Mutating a minibinder against a DsrE family protein

The site on this DsrE family protein, from the Terrabacteria group, mixes greasy and polar chemistry. Leucine and methionine side chains lie along its helices among serines and charged residues, so a binder has to cover the nonpolar surface without stranding the polar groups beside it.

Target sequence: MAVITVKVSGAPYGSEAFYNTMRFVLAALSEGHEVNVFLLGDAVAAARKGQETPEFPGLLEGAMPNAEELLKSAIRMGARVKACGVCCKQRAITQEDMVEGCSIGSMKDLANWIVYSDKSVDF

Starting binder, 87 residues: GESVAAVARREGRSPERLFMLIRRLLREAPVSPETREQLRSIQREAVNNVFFPNEARMARLADRLARVVRGDPELARRFFRIARELQ

Structure prediction before any mutation:
């Protein structure tokens, strides 16, 4: 069992960055690790409530899975999630706009998470 | 009381709930390395169901969990307690 801090800055849609981050996070949780997830830049949008996408259309149709639902699954499976406060402000996202279990954090929070983790991974 | 199978099927309607039930079992119950791997394998398949939802596969995962739990009376006791607490 290890503590892993995961940083993601890629947009939740339009690329695979957030999707691959969630694949890693859930895989690490399934191996018995503790996982911290820090959302930076465009990735903070993944935490916004009320994202409506087509029903899971499958990869053959090219649509990305619903990022809010993936993040909620990670939280329900034990991931700790914070979103960069400055990044949220820059995108007009407040704590009230975010899914339950995701809180606003600072670069100090990220630094502390990295210092007290066994490994860190960037996406 | 409900059977192990009935409780496992109820919890198996949600891959997240099944996952967390097993996480609690692994933290609280002493299990053999073999049993630990069986439980981890079920957890990994629950994660796969987050990405590729399938009710029939979840039902089969719930049945697999029930078979693992029934094989160990102490694990079964903890299983029922944890399932009640997660409600």
């Amino acid at each position: 069992m290890a503590v892993i801090t995961v940083k993601v800055s890629g947009a939740p849609y339009g690329s695979e960055a957030f999707y691959n981050t969630m694949r890693f996070v859930l895989a690490a949780l399934s191996e018995g690790h503790e996982v911290n997830v820090f959302l930076l830049g465009d990735a903070v949008a993944a935490a916004r409530k009320g994202q409506e996408t087509p029903e899971f259309p499958g990869l053959l149709e090219g649509a990305m899975p619903n990022a809010e639902e993936l993040l909620k699954s990670a939280i329900r499976m034990g991931a700790r999630v914070k979103a960069c406060g400055v990044c949220c402000k820059q995108r007009a996202i407040t704590q009230e706009d975010m899914v339950e279990g995701c809180s606003i954090g600072s670069m100090k929070d990220l630094a502390n998470w990295i210092v007290y983790s066994d490994k860190s991974v960037d996406f | 009381g409900e059977s192990v199978a009935a409780v496992a099927r109820r919890e198996g309607r949600s891959p997240e709930r099944l996952f967390m039930l097993i996480r609690r079992l692994l933290r609280e119950a002493p299990v053999s390395p073999e049993t630990r791997e069986q439980l981890r394998s079920i957890q990994r398949e629950a994660v796969n169901n987050v990405f590729f939802p399938n009710e029939a596969r979840m039902a089969r995962l719930a049945d697999r969990l029930a078979r693992v739990v029934r094989g160990d009376p102490e694990l079964a006791r903890r299983f029922f307690r944890i399932a009640r607490e997660l409600q």

All structures and binding effects here are computed rather than measured, and may be mistaken.

The binder approaches with helices 2 and 3. Mutated positions always belong to the binder, and each round is built on and compared with the template, the best design so far.

Round 1 changes E to D at position 16, F to Y at 52 and P to M at 53. In helix 2, E16 hydrogen-bonds to target S73 and lies against R76 and M77. Loop residue F52 grazes target Y19, and P53 has no lasting contact. The variant ranks far worse. D16 trades the hydrogen bond for a salt bridge to target R76, Y52 hydrogen-bonds to target Y19 and touches L60, and binder V47 loses target M77. The new contacts apparently fail to repay the losses.

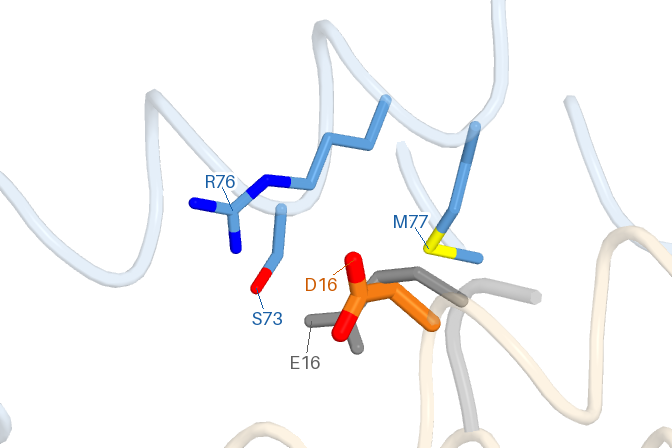
E to D at position 16, with the old side chain gray, the new one orange, and target S73, R76 and M77 blue. Only one of the repeated predictions is pictured each time, with dashes for its possible hydrogen bonds; only those that persist from model to model count as bonds in the text.

Round 2 changes F to H at position 52 and N to D at 54, both in a loop, and L to A at 65 in helix 4. Only F52 reaches the target, brushing Y19. The predicted effect is positive, and this becomes the template. None of the new residues holds a target contact, so the contacts leave the gain unexplained.

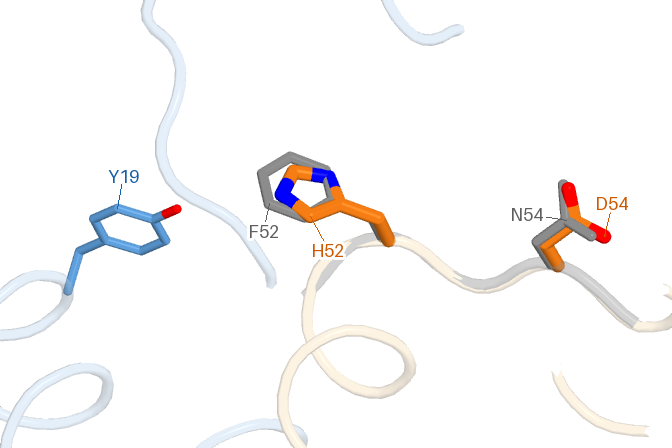
F to H at position 52 and N to D at 54, with target Y19.

Round 3 tries R to H at position 27, R to S at 40 and A to R at 46. R27 in helix 2 forms a salt bridge with target E34. In helix 3, R40 rests on target E31 and A46 skims target M77. The change is computed to be strongly unfavorable, and no reliable bound arrangement emerges. Removing arginines beside acidic residues may hurt, as may crowding at 46.

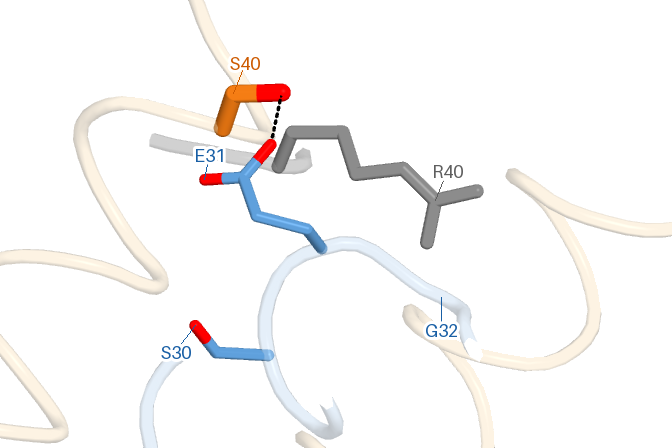
R to S at position 40, with target S30, E31 and G32.

Round 4 makes R to L at position 23, R to A at 27 and V to I at 50. Binder R23, in helix 2, hydrogen-bonds to the backbone of target M77, R27 pairs with target E34, and V50 in helix 3 covers target L26 and M77. By the model, this variant is much less likely to bind. Its placement is uncertain, plausibly because leucine and alanine side chains cannot replace either polar link.

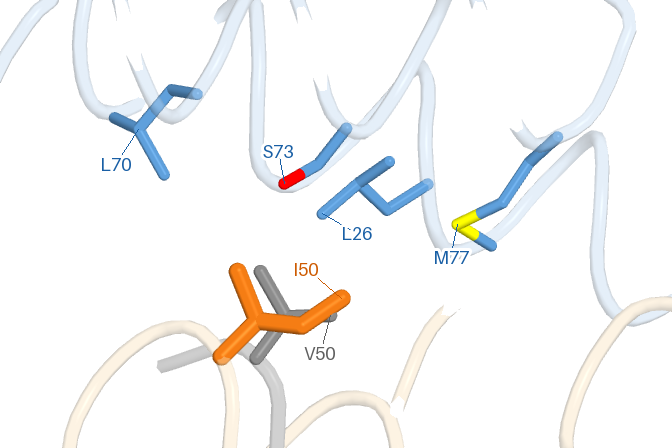
V to I at position 50, with target L26, L70, S73 and M77.

Round 5 introduces E to W at position 16, R to E at 23 and R to A at 44. The first two hydrogen-bond to target S73 and the M77 backbone, while R44 in helix 3 forms a salt bridge with target E31. It ranks far worse, without a dependable pose. Losing two positive charges probably suits this acidic edge poorly, and tryptophan may add crowding.

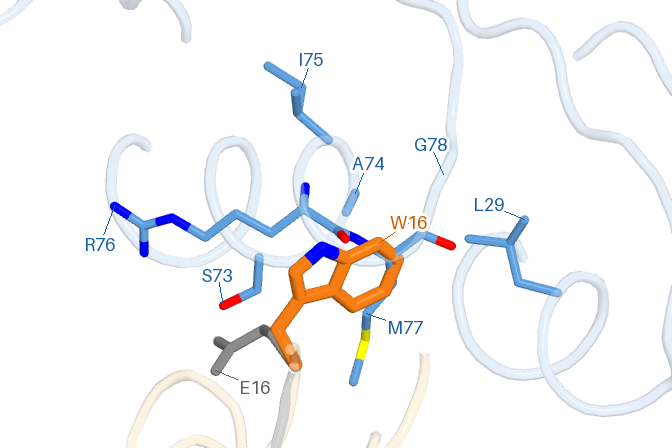
E to W at position 16, overlaid on the template's pose, with target residues including S73, R76 and M77.

Round 6 combines E to R at position 16, R to N at 23 and A to S at 46. All three original residues meet target M77, A46 only faintly. The predicted effect is strongly negative, and the binder's position is unresolved. Arginine at 16 could repel target R76, and asparagine may be too short to reach the target backbone.

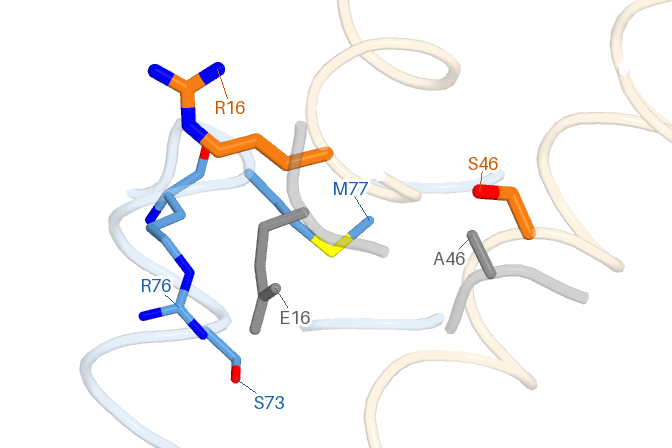
E to R at position 16 and A to S at 46, with target S73, R76 and M77.

Round 7 changes G to A at position 12, M to R at 20 and Q to H at 43. G12 in helix 1 has no regular partner, M20 in helix 2 lies on target R76 and M77, and Q43 in helix 3 grazes target S30. The result ranks much worse. H43 settles against target S30, but R20 retains only target R76. Replacing nonpolar cover on M77 with a charge beside another arginine is a plausible cost.

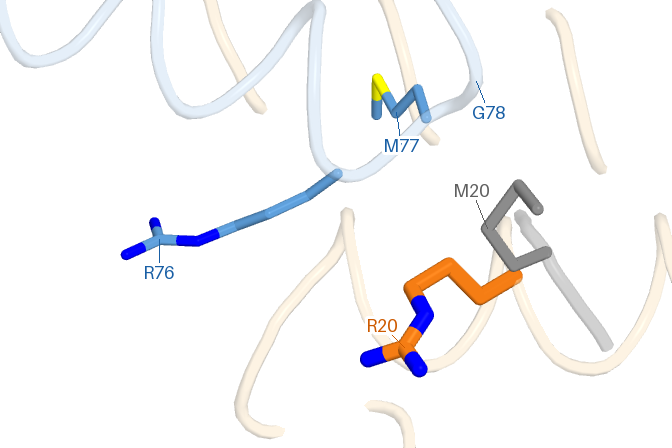
M to R at position 20, with target R76, M77 and G78.

Round 8 tests E to Y at position 16, F to T at 19 and R to Q at 44. F19 in helix 2 spans target L29, S30 and M77, while E16 and R44 engage target S73 and E31. Binding is modelled as far less likely, with no trustworthy pose. Threonine probably covers too little surface, and glutamine cannot keep a salt bridge.

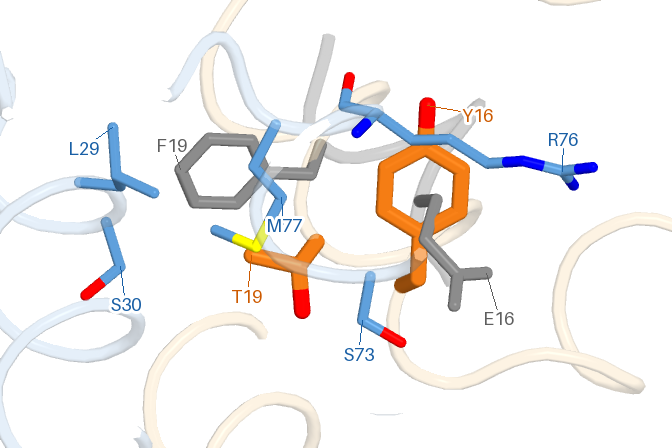
E to Y at position 16 and F to T at 19, with target L29, S30, S73, R76 and M77.

Round 9 makes E to R at position 16, F to S at 19 and Q to H at 43. E16 and F19 share target M77, and Q43 lightly touches target S30. The combination is computed to be very unfavorable. The model cannot place it securely, perhaps because the aromatic cover disappears while a positive charge arrives near target R76.

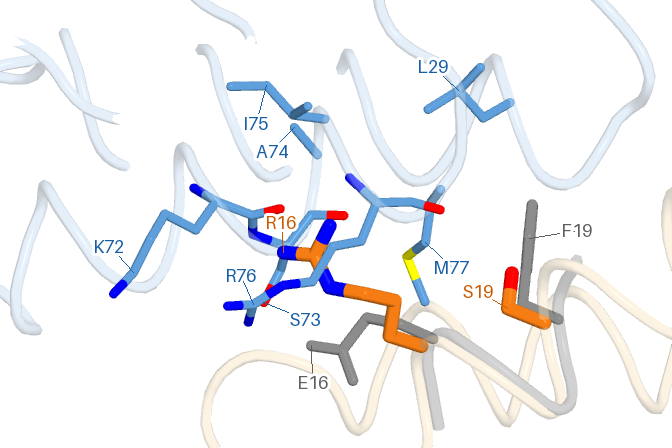
E to R at position 16 and F to S at 19, overlaid on the template's pose, with target residues including L29, R76 and M77.

Round 10 changes R to A at position 17, L to M at 26 and A to I at 46. Binder R17 and L26, in helix 2, lack persistent target contacts, and A46 skims target M77. The variant ranks better and becomes the template. I46 still only brushes M77, but binder R23 now hydrogen-bonds to the backbone of target L29 and H33. A subtle repacking may position this arginine better, though no single mutation can take the credit.

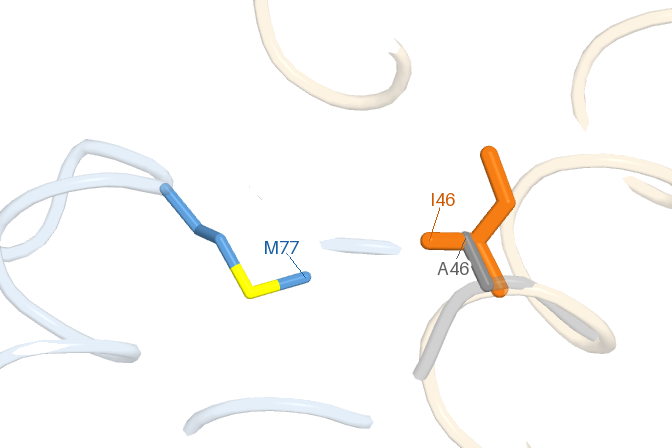
A to I at position 46, with target M77.

Round 11 tries E to S at position 16, F to Y at 19 and R to Y at 27. Their target partners include S73, L29 and E34, respectively. The predicted effect is large and negative. Y19 keeps the ring's packing and adds hydrogen bonds to the backbone of target L29 and S30, but binder R23 loses both of its backbone bonds. The links to target S73 and E34 also vanish, R40 leaves target E31, and Y27 merely grazes target G32. The hydroxyl at 19 may be competing with binder R23.

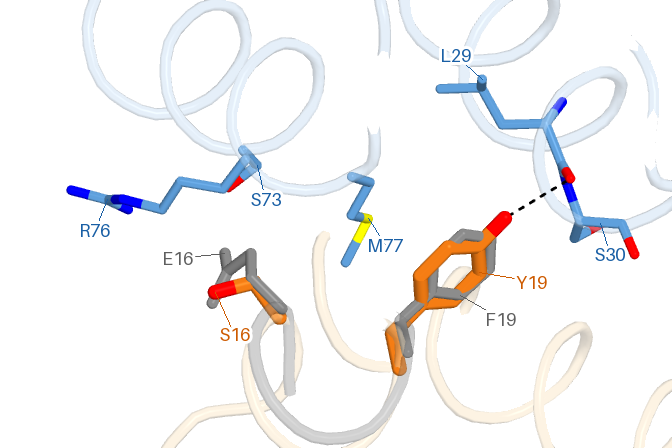
F to Y at position 19 and E to S at 16, with target L29, S30, S73, R76 and M77.

Round 12 introduces E to K at position 16, R to L at 23 and F to E at 51. Binder E16 and R23 supply hydrogen bonds, and F51 in helix 3 nestles among target Y19, R23, L26 and L70. It ranks far worse, and its pose is uncertain. Besides the loss of arginine's donors, a carboxylate against leucines is probably costly to strip of water.

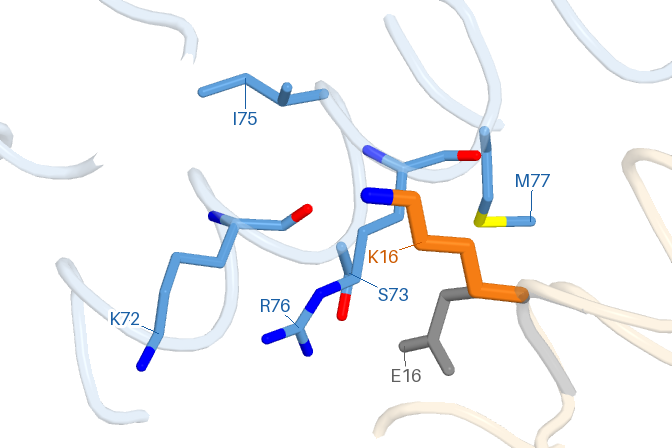
E to K at position 16, overlaid on the template's pose, with target residues including S73, R76 and M77.

Round 13 combines E to R at position 16, F to G at 19 and R to L at 23. Together these helix 2 residues reach target L29, S30, H33, S73, R76 and M77. The model finds binding much less likely and gives no firm arrangement. Glycine removes the ring and may also loosen the helix.

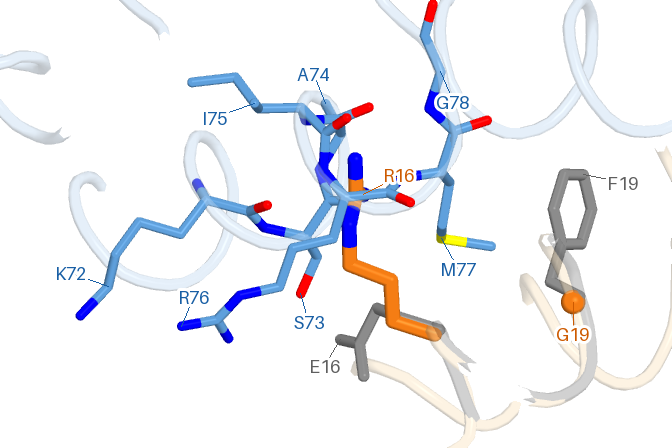
E to R at position 16 and F to G at 19, overlaid on the template's pose, with target residues including S73, R76 and M77.

Round 14 makes F to Q at position 19, R to Y at 44 and F to N at 51. Both phenylalanines lie against target leucines, and R44 pairs with target E31. The computed effect is highly unfavorable, leaving the docking unsettled. Polar amides are likely poor substitutes for the rings, and tyrosine offers no positive charge.

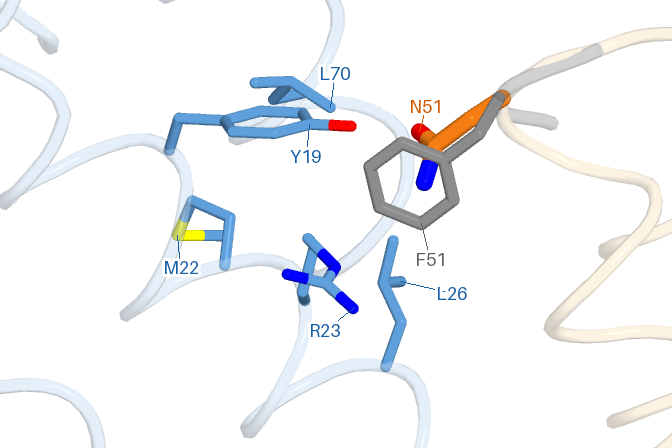
F to N at position 51, with target Y19, M22, R23, L26 and L70.

Round 15 changes A to R at position 5 in helix 1, F to S at 19 and V to L at loop position 31. Only F19 consistently touches the target, at L29, S30 and M77. The variant ranks much worse and has no reliable pose. This points toward the lost ring, although the other mutations could disturb the fold.

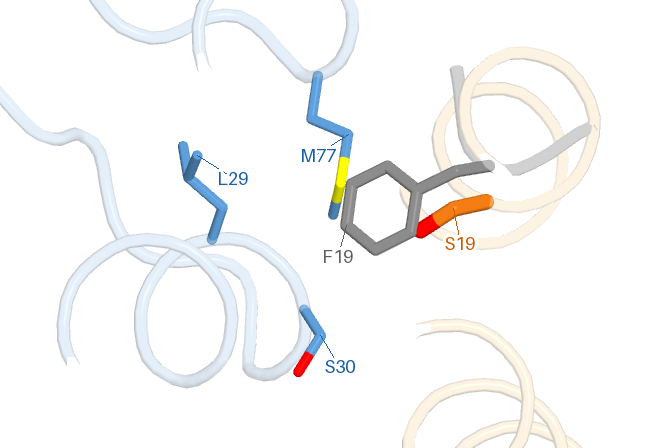
F to S at position 19, with target L29, S30 and M77.

Round 16 tests E to L at position 16, M to L at 20 and R to Y at 40. E16 bonds to target S73, M20 lies along target R76, M77 and G78, and R40 meets target E31. The predicted effect is strongly negative, with no clear placement. The loss of two complementary charges may matter, and branched leucine may fit less well than flexible methionine.

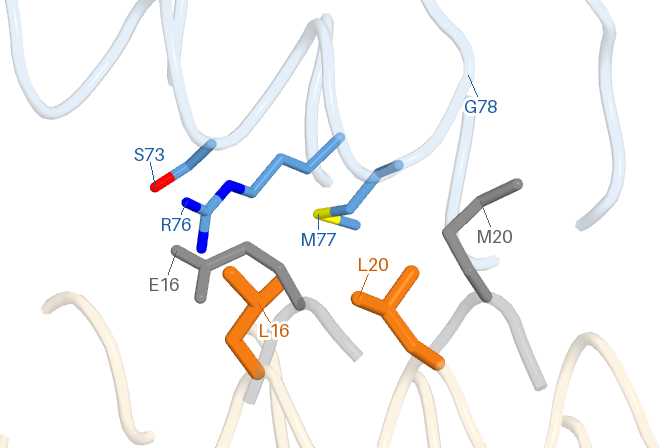
E to L at position 16 and M to L at 20, with target S73, R76, M77 and G78.

The best design is the round 10 template, which ranks far better than the start. It carries R to A at position 17, L to M at 26, A to I at 46, F to H at 52, N to D at 54 and L to A at 65.

Final sequence: GESVAAVARREGRSPEALFMLIRRLMREAPVSPETREQLRSIQREIVNNVFHPDEARMARLADRAARVVRGDPELARRFFRIARELQ

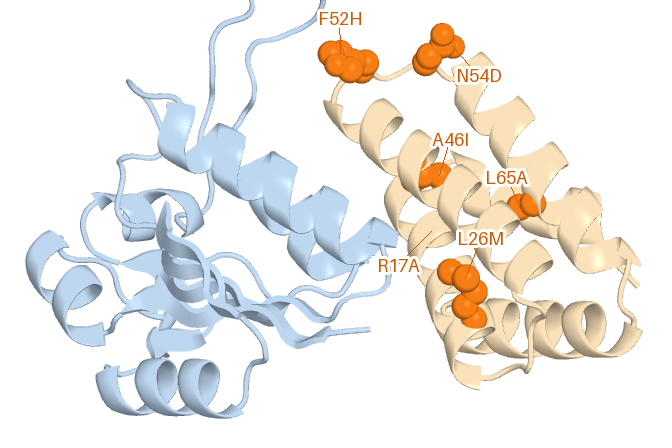
The final complex, with the target pale blue, the binder pale orange and side chains that differ from the start as orange spheres.

The predictions favor a nonpolar center: phenylalanine at 19 over target L29 and M77, methionine at 20 beside target M77, valines at 47 and 50 on target L26, and phenylalanine at 51 against target Y19, L26 and L70. Around it they favor glutamate at 16 for target S73, arginine at 23 for the backbone of target L29 and H33, and arginines at 27, 40 and 44 facing target E34 and E31. Because mutations come in groups, these individual preferences are inferences.

The predictions disfavor small or polar replacements for the rings, positive charge near target R76, and removal of the interface arginines. Extra hydrogen bonds do not appear to help when existing ones are lost. Both modelled gains come from keeping the main contact residues and changing positions that touch the target lightly or not at all.